The starting design is a 92-residue helical minibinder directed at the C-terminal domain of bacterial RibD. Its structures and the outcomes below all come from prediction, so real binding may differ.

Target sequence: MRRIVLYIAMSLDGYLADPAGGVDWLTGQDPSWEGDGGYSDFVRTVDTVILGRRTYDQITTQLSPSAWPYEGLSAWVLTHRDAPEPEGDIHFTDLSLDRLAARLRALPGRDIWLCGGADLVRQALELDLINELRLTIIPTLLGAGIPLFRGLRGPKLLELVSHRAENDMVECIYRRRGAAQ

Starting design: GPIDRLEELLKDPNSDPDEVLAIAQAAFDELVAFKKAATPGQKEEYEKKKKRLFRLIKQAILHLKSKGDADATKLLSEQFSVQQPYPNSPLN

Here is the predicted structure of the unmutated complex.
Amino acid sequence: MRRIVLYIAMSLDGYLADPAGGVDWLTGQDPSWEGDGGYSDFVRTVDTVILGRRTYDQITTQLSPSAWPYEGLSAWVLTHRDAPEPEGDIHFTDLSLDRLAARLRALPGRDIWLCGGADLVRQALELDLINELRLTIIPTLLGAGIPLFRGLRGPKLLELVSHRAENDMVECIYRRRGAAQ
Amino acid sequence: GPIDRLEELLKDPNSDPDEVLAIAQAAFDELVAFKKAATPGQKEEYEKKKKRLFRLIKQAILHLKSKGDADATKLLSEQFSVQQPYPNSPLN
Repeated sequence: MRRIVLYIAMSLDGYLADPAGGVDWLTGQDPSWEGDGGYSDFVRTVDTVILGRRTYDQITTQLSPSAWPYEGLSAWVLTHRDAPEPEGDIHFTDLSLDRLAARLRALPGRDIWLCGGADLVRQALELDLINELRLTIIPTLLGAGIPLFRGLRGPKLLELVSHRAENDMVECIYRRRGAAQ
Repeated sequence: GPIDRLEELLKDPNSDPDEVLAIAQAAFDELVAFKKAATPGQKEEYEKKKKRLFRLIKQAILHLKSKGDADATKLLSEQFSVQQPYPNSPLN
């Protein structure tokens, strides 16, 4: 069965961005470090990425207008607005996240990358859709910002599968404790 | 090209943040253009160019931050976060 994997970074104190929404703290380690934190290996394990419409719009109009950053992956953009004409392997849907997940899991393929945003993470956790959390902890205390994990109705119990430290960052891989697969 | 120019600019800690930002953005365009024109035999060359550029962009972000240019720092770091190993979107 295809897994849905949360692959994302957070500050040591649990934020995905500073209060202004900035991410400049992601690059504060050793700037001469040439590793990729396992990104190339991770990307080979997935064939699909799920993202929100706001993220799609920001990428295509402001952040990377000349080149789509997820080439080689099938992209699914959740939106209730009128969809632009699809370009390449980019799909727009007004399905709920749980219905999209069910549709994608019914097809053969590699794992599915939940690209994030805190709201999508909250929805996926409440729907029990995330099979694996691959979190990179950046050695920074932000003190305030956009929490990666927020608005959960109760605790979610996890089991540590593996961890790795590199360049003062720690990657932790967690799965749900005792949850059905 | 812009990737070489970016590296040269970053040797001077007093380089103009507006120029650093503009050349960093042109360097992204150079990488995109190289990828579009690349043959299958140039995959290793593309990866080396990408790795070099990403190192320089991290240095550029630190330069902009040290100069107190918050707007340029935010823009370049958001542009880079889409391309880097840990894509975090501040808009969700």

The binder's fourth helix lies across target V23, D24, T27, I59, L63 and P69. From the third helix, binder R55 and K65 form salt bridges with target E34 and D24. The binder's last residues reach further in, with P87 against target W113 and N88 hydrogen bonding to the backbone of target A9 and L16.

## Round 1: positions 78 and 82

E to R at position 78 and V to I at position 82 give a design that is inferior by the score. Both sit in the fourth helix, where E78 rests on target L63 and V82 fits against target I59, L63 and P69. The variant cannot be placed reliably. Charge reversal or crowding of this hydrophobic patch could be responsible, and the starting design stays.

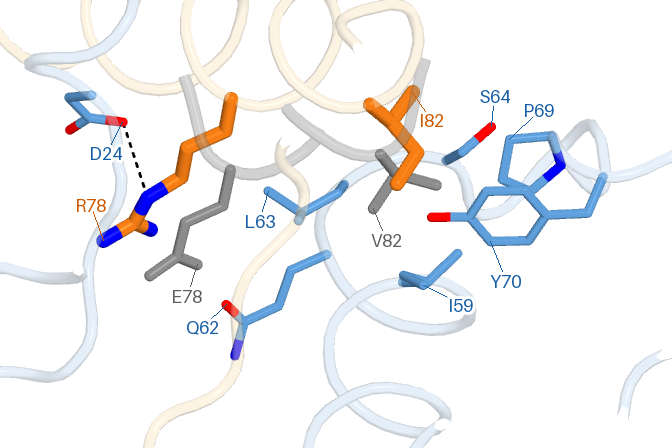
E to R at 78 and V to I at 82 near target I59, L63 and P69, with old side chains gray, new ones orange and target residues blue. Throughout, dashed lines are the polar contacts of just the one model drawn; the description keeps to bonds found in a majority of the models.

## Round 2: positions 85 and 89

With P to H at position 85 and S to A at position 89, the modelled interface improves. P85, in the fourth helix, touched target D36 and Y39 and made a backbone hydrogen bond to target Y7. H85 keeps only Y39, a plausible partner for its ring. In the tail, A89 gives up the serine's hydrogen bond to target T55 and just grazes target L63. Binder P87 gains target I8, but other packing is lost, so the contacts do not clearly explain the gain. Both substitutions are carried forward.

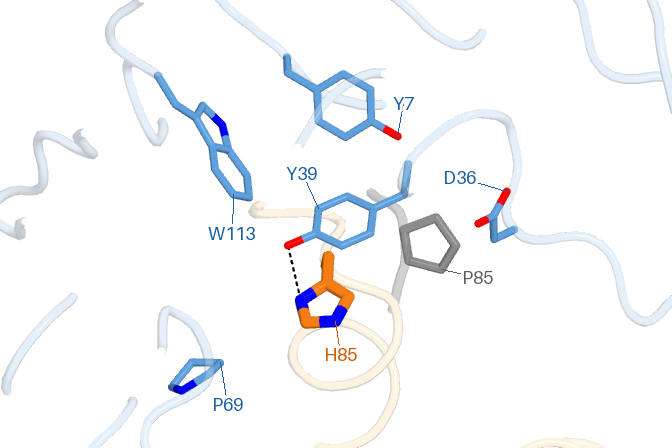
P to H at 85, with target Y7, D36, Y39 and W113.

## Round 3: positions 78 and 88

Combining E to R at position 78 with N to D at position 88 makes the design far less likely to bind, by the model. E78 lay against target V23 and L63, while N88 hydrogen bonded to the backbone of target A9 and L16. No dependable pose emerges. Aspartate lacks the amide's hydrogen bond donor and may bring charge into a sheltered site, though R78 could also contribute. Neither is kept.

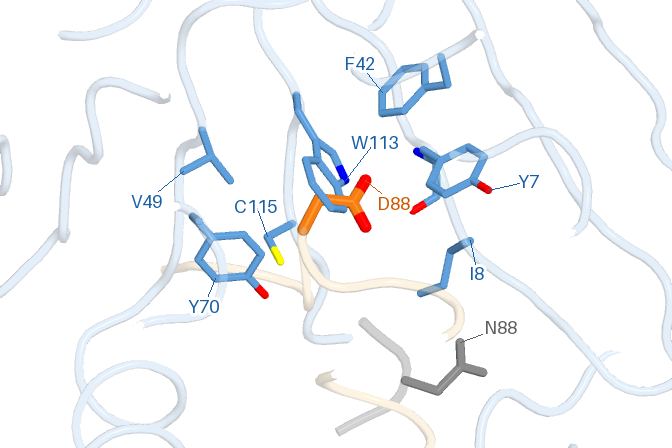
N to D at 88, overlaid on the earlier pose, with target Y7, I8, W113 and C115.

## Round 4: positions 62 and 74

The modelled interface deteriorates sharply after L to A at position 62 and K to I at position 74. L62 in the third helix covered target P31, and K74 in the fourth ran along target G21 and G22. The variant's placement is uncertain. Alanine may be too short to reach the proline, and branched isoleucine may suit the exposed loop backbone poorly. Both are dropped.

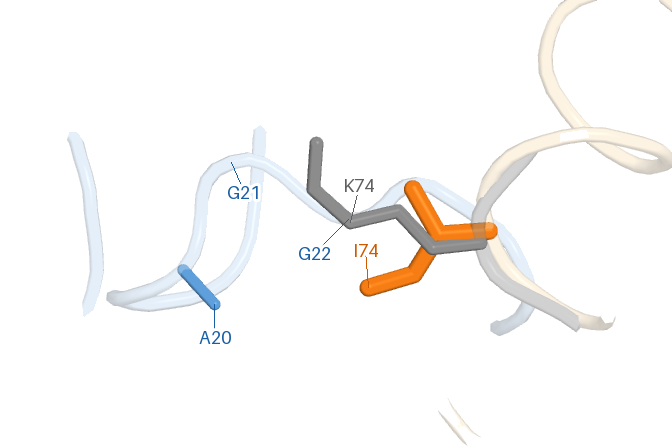
K to I at 74, overlaid on the earlier pose, beside target A20, G21 and G22.

## Round 5: positions 83 and 86

Q to V at position 83, together with Y to R at position 86, is inferior by the score to the best design so far. Late in the fourth helix, Q83 hydrogen bonded to target S64 and Y86 touched target A9. Valine's side chain cannot make that bond, and arginine puts charge where a ring met a nonpolar residue. Either might explain why the model finds no convincing arrangement, and neither is retained.

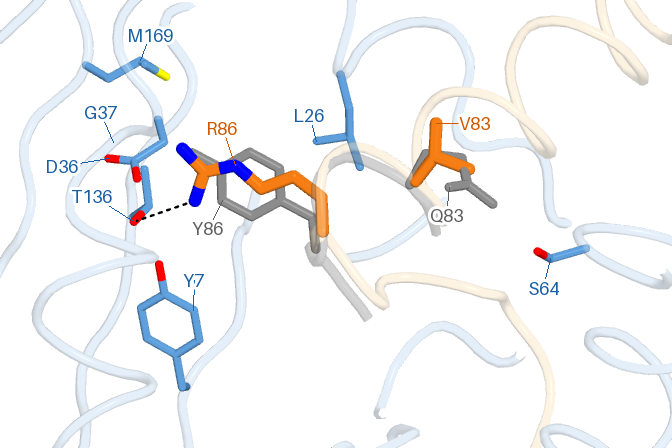
Q to V at 83 and Y to R at 86, with target Y7, L26, S64 and M169.

## Round 6: positions 88 and 91

N to S at position 88 and L to R at position 91 leave the design far inferior by the score. N88 bonded to the target backbone at A9 and L16, and tail residue L91 leaned on target T55. The new complex is too uncertain to read. Serine may fall short of that backbone, and arginine may be unwelcome near target R54. The round 2 design stands.

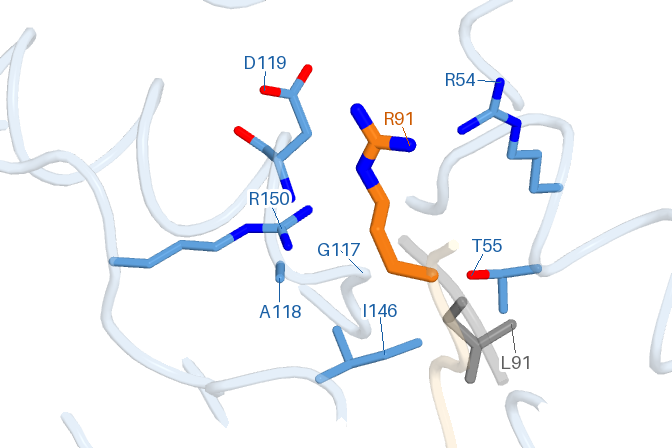
L to R at 91, near target R54, T55 and D119.

## Round 7: positions 58 and 86

After K to S at position 58 and Y to L at position 86, the binder is less likely to bind, by the model. In the third helix, S58 still touches target P31 but lacks the lysine's hydrogen bond to the backbone of target W33. L86 meets target L26 and M169 instead of A9. The binder shifts, gaining salt bridges from its K51 to target E34 and its K74 to target D18, while its K65 and T73 leave target D24. The new contacts apparently do not compensate, and the pair is discarded.

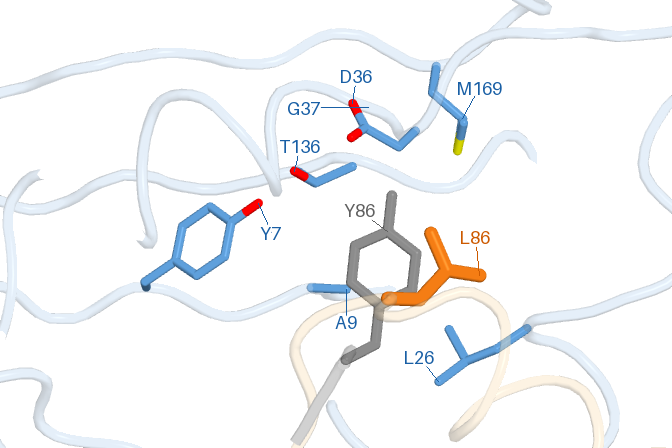
Y to L at 86, among target A9, L26 and M169.

## Round 8: positions 69 and 91

D to N at position 69 and L to K at position 91 cause the modelled interface to deteriorate greatly. D69, in the loop before the fourth helix, had no lasting contact with the target, whereas L91 rested on target T55. The model cannot settle on a pose. As in round 6, a positive charge at 91 is suspect, but neither round tests it alone. Nothing is carried forward.

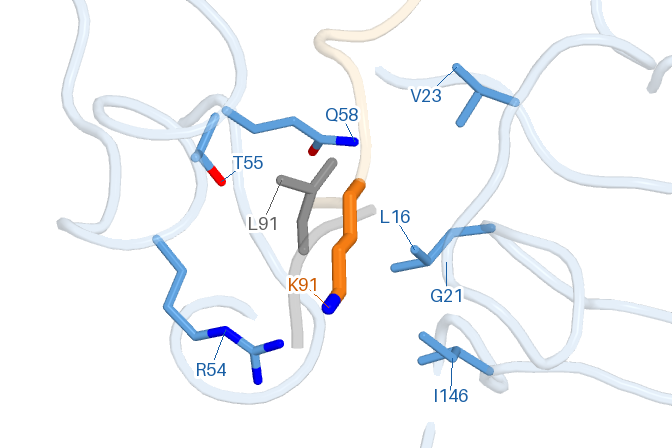
L to K at 91, with target R54, T55 and Q58.

## Round 9: positions 77 and 80

A design with S to D at position 77 and F to Y at position 80 is much less likely to bind, by the model. On the fourth helix, S77 sat against target V23 and D24, and F80 against target T27. The variant has no trustworthy placement. Repulsion between the new aspartate and target D24 is a reasonable guess, although the tyrosine hydroxyl may also fit badly. Both are set aside.

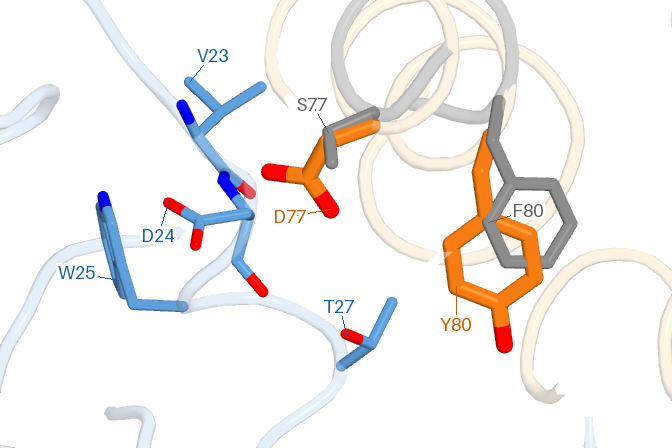
S to D at 77 and F to Y at 80, overlaid on the earlier pose, by target V23, D24 and T27.

## Round 10: positions 81 and 85

The modelled interface deteriorates with S to V at position 81 and H to P at position 85. S81 only brushed target V23 and L26, while H85 lay on target Y39. The variant's position is unresolved. Restoring proline undoes part of round 2, which fits a useful role for histidine, but the bulkier V81 could equally be the cause. The best design so far is unchanged.

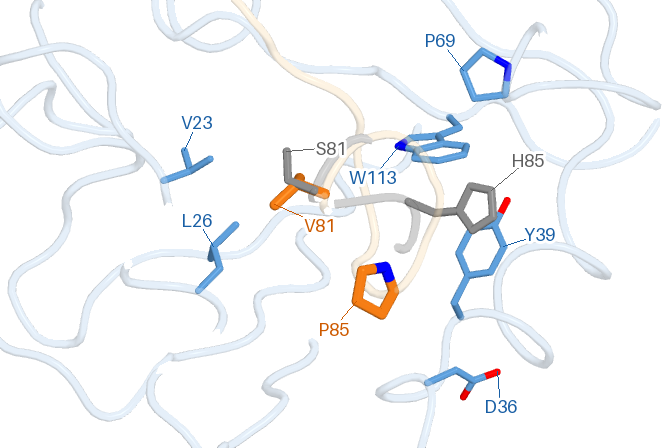
S to V at 81 and H to P at 85, overlaid on the earlier pose, with target V23, L26 and Y39.

## Round 11: positions 84 and 87

Q to R at position 84 and P to F at position 87 produce a design that is far superior by the score. Q84 grazed target T27, and R84 only grazes target L26. P87 packed against target I8, W113 and C115, yet F87 has no consistent partner.

The gain may instead come from the accompanying change of pose, perhaps allowed by removing a rigid proline. Binder K36 and Q83 now hydrogen bond to the backbone of target S66 and L63, respectively, with Q83 giving up its bond to target S64. Binder V82 regains target I59, while Y86 and N88 leave target A9. Both substitutions are carried forward, with their separate effects unknown.

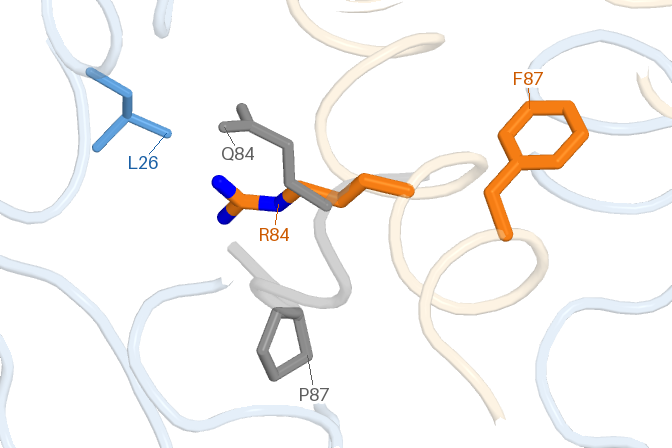
Q to R at 84 and P to F at 87, with the old binder overlaid on the new pose, beside target L26.

## Round 12: positions 78 and 82

Pairing E to L at position 78 with V to I at position 82 is far inferior by the score. E78 touched target L63, and V82 sat among target I59, L63 and P69. No reliable complex is predicted. Isoleucine at 82 also appeared in round 1, suggesting a patch with little spare room, though it never appears alone. The round 11 design stays.

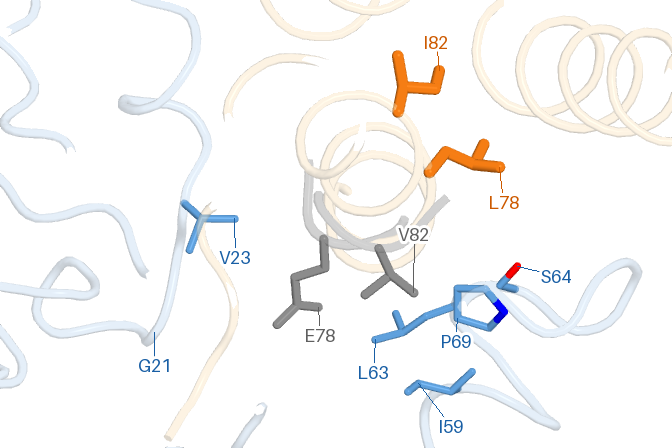
E to L at 78 and V to I at 82, overlaid on the earlier pose, near target I59, L63 and P69.

## Round 13: positions 72 and 78

With A to H at position 72 and E to R at position 78, the design is about level by the score. Neither residue at 72, early in the fourth helix, holds a contact with the target. R78 keeps the glutamate's contact with target L63, reaches target V23 and hydrogen bonds to target Q58. Arginine therefore seems tolerated in this pose, so its charge alone may not explain rounds 1 and 3. The pair is not adopted.

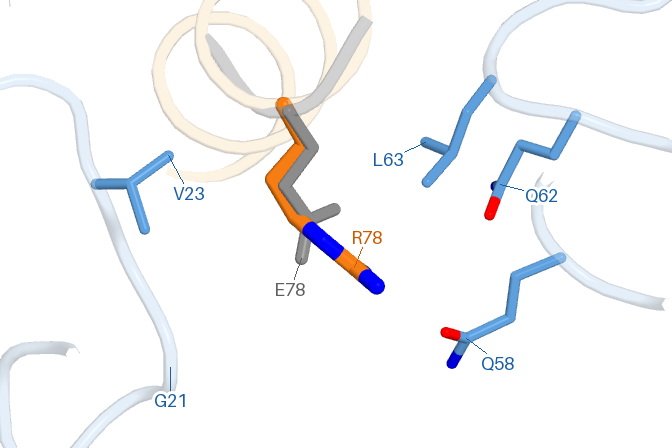
E to R at 78, with target V23, Q58 and L63.

## Round 14: positions 55 and 74

R to Q at position 55 and K to R at position 74 make the design less likely to bind, by the model. Position 55, in the third helix, trades a faint touch on target P31 for one on target E34. R74 loses the lysine's packing along target G21 and G22, so keeping the charge seems insufficient. Binder K58 also leaves target P31, and binder K65 and T73 leave target D24. Neither substitution is kept.

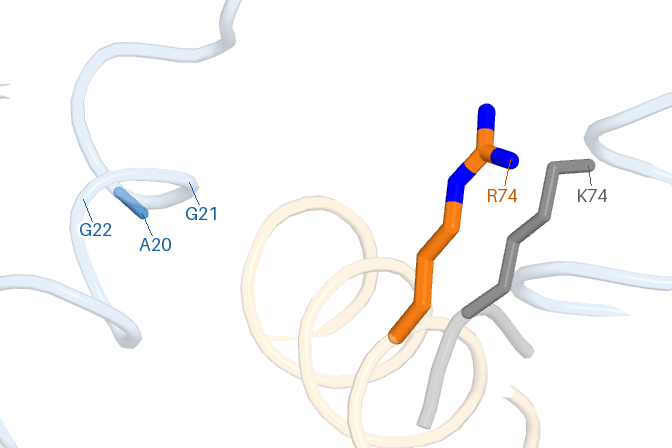
K to R at 74, next to target A20, G21 and G22.

## Round 15: positions 55 and 75

The modelled interface deteriorates severely with R to K at position 55 and L to Q at position 75. R55 brushed target P31 and L75, in the fourth helix, packed on target Q62, but neither replacement holds a contact. Binder K74 forms salt bridges with target D18 and D24, while binder K65 and T73 lose D24 and binder K36 loses target S66. The leucine's nonpolar bulk may have helped seat the helix. Both substitutions are dropped.

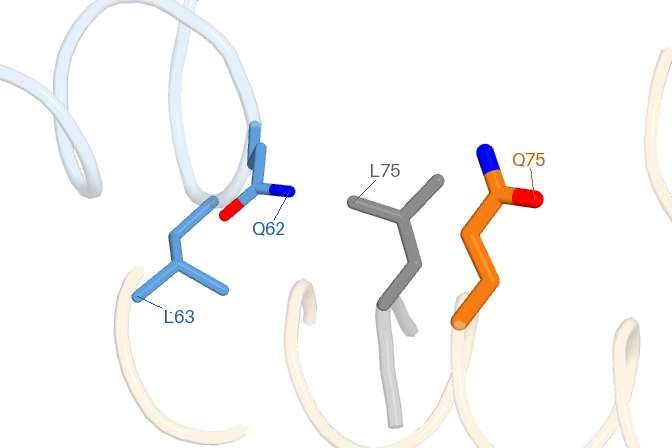
L to Q at 75, beside target Q62 and L63.

## What the target wants

The best design overall comes from round 11 and carries R84, H85, F87 and A89. It is far superior to the start by the score, and its interface is predicted with confidence.

Final design: GPIDRLEELLKDPNSDPDEVLAIAQAAFDELVAFKKAATPGQKEEYEKKKKRLFRLIKQAILHLKSKGDADATKLLSEQFSVQRHYFNAPLN

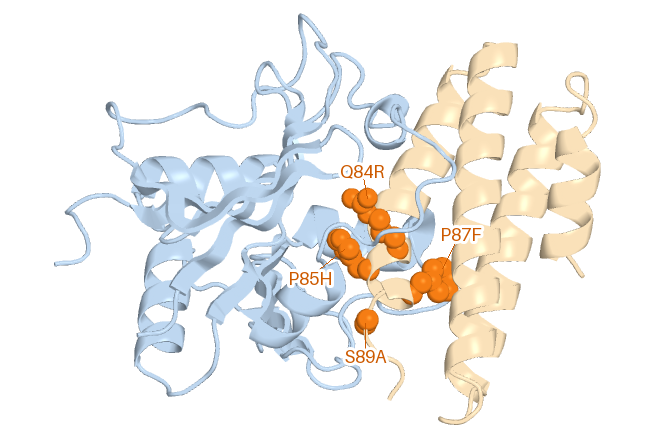
The final complex, with the target pale blue, the binder pale orange and side chains that differ from the start as orange spheres.

The predictions favor an interface carried by the binder's fourth helix, with valine at 82 against target I59, L63 and P69, leucine at 75 on target Q62, and phenylalanine at 80 on target T27. Position 77 appears to need a small neutral residue beside target D24. Histidine at 85 packs among target Y39, Y70 and W113 and hydrogen bonds to Y70, while tyrosine at 86 covers target A67 and P69. Position 78 accepts a long side chain of either charge in the final pose.

Around this core, the model favors glutamines at 79 and 83 and lysines at 36 and 58, all bonding to target backbone. Lysine also suits 74, along target G21 and G22, and 51 and 65, opposite target E34 and D24.

The predictions argue against an acid at 77, isoleucine at 82, a polar residue at 75, and changes that pull binder K65 and T73 off target D24. In the earlier pose, they also disfavor aspartate or serine at 88 and positive charge at 91. Because every substitution came with a partner, these preferences are inferences.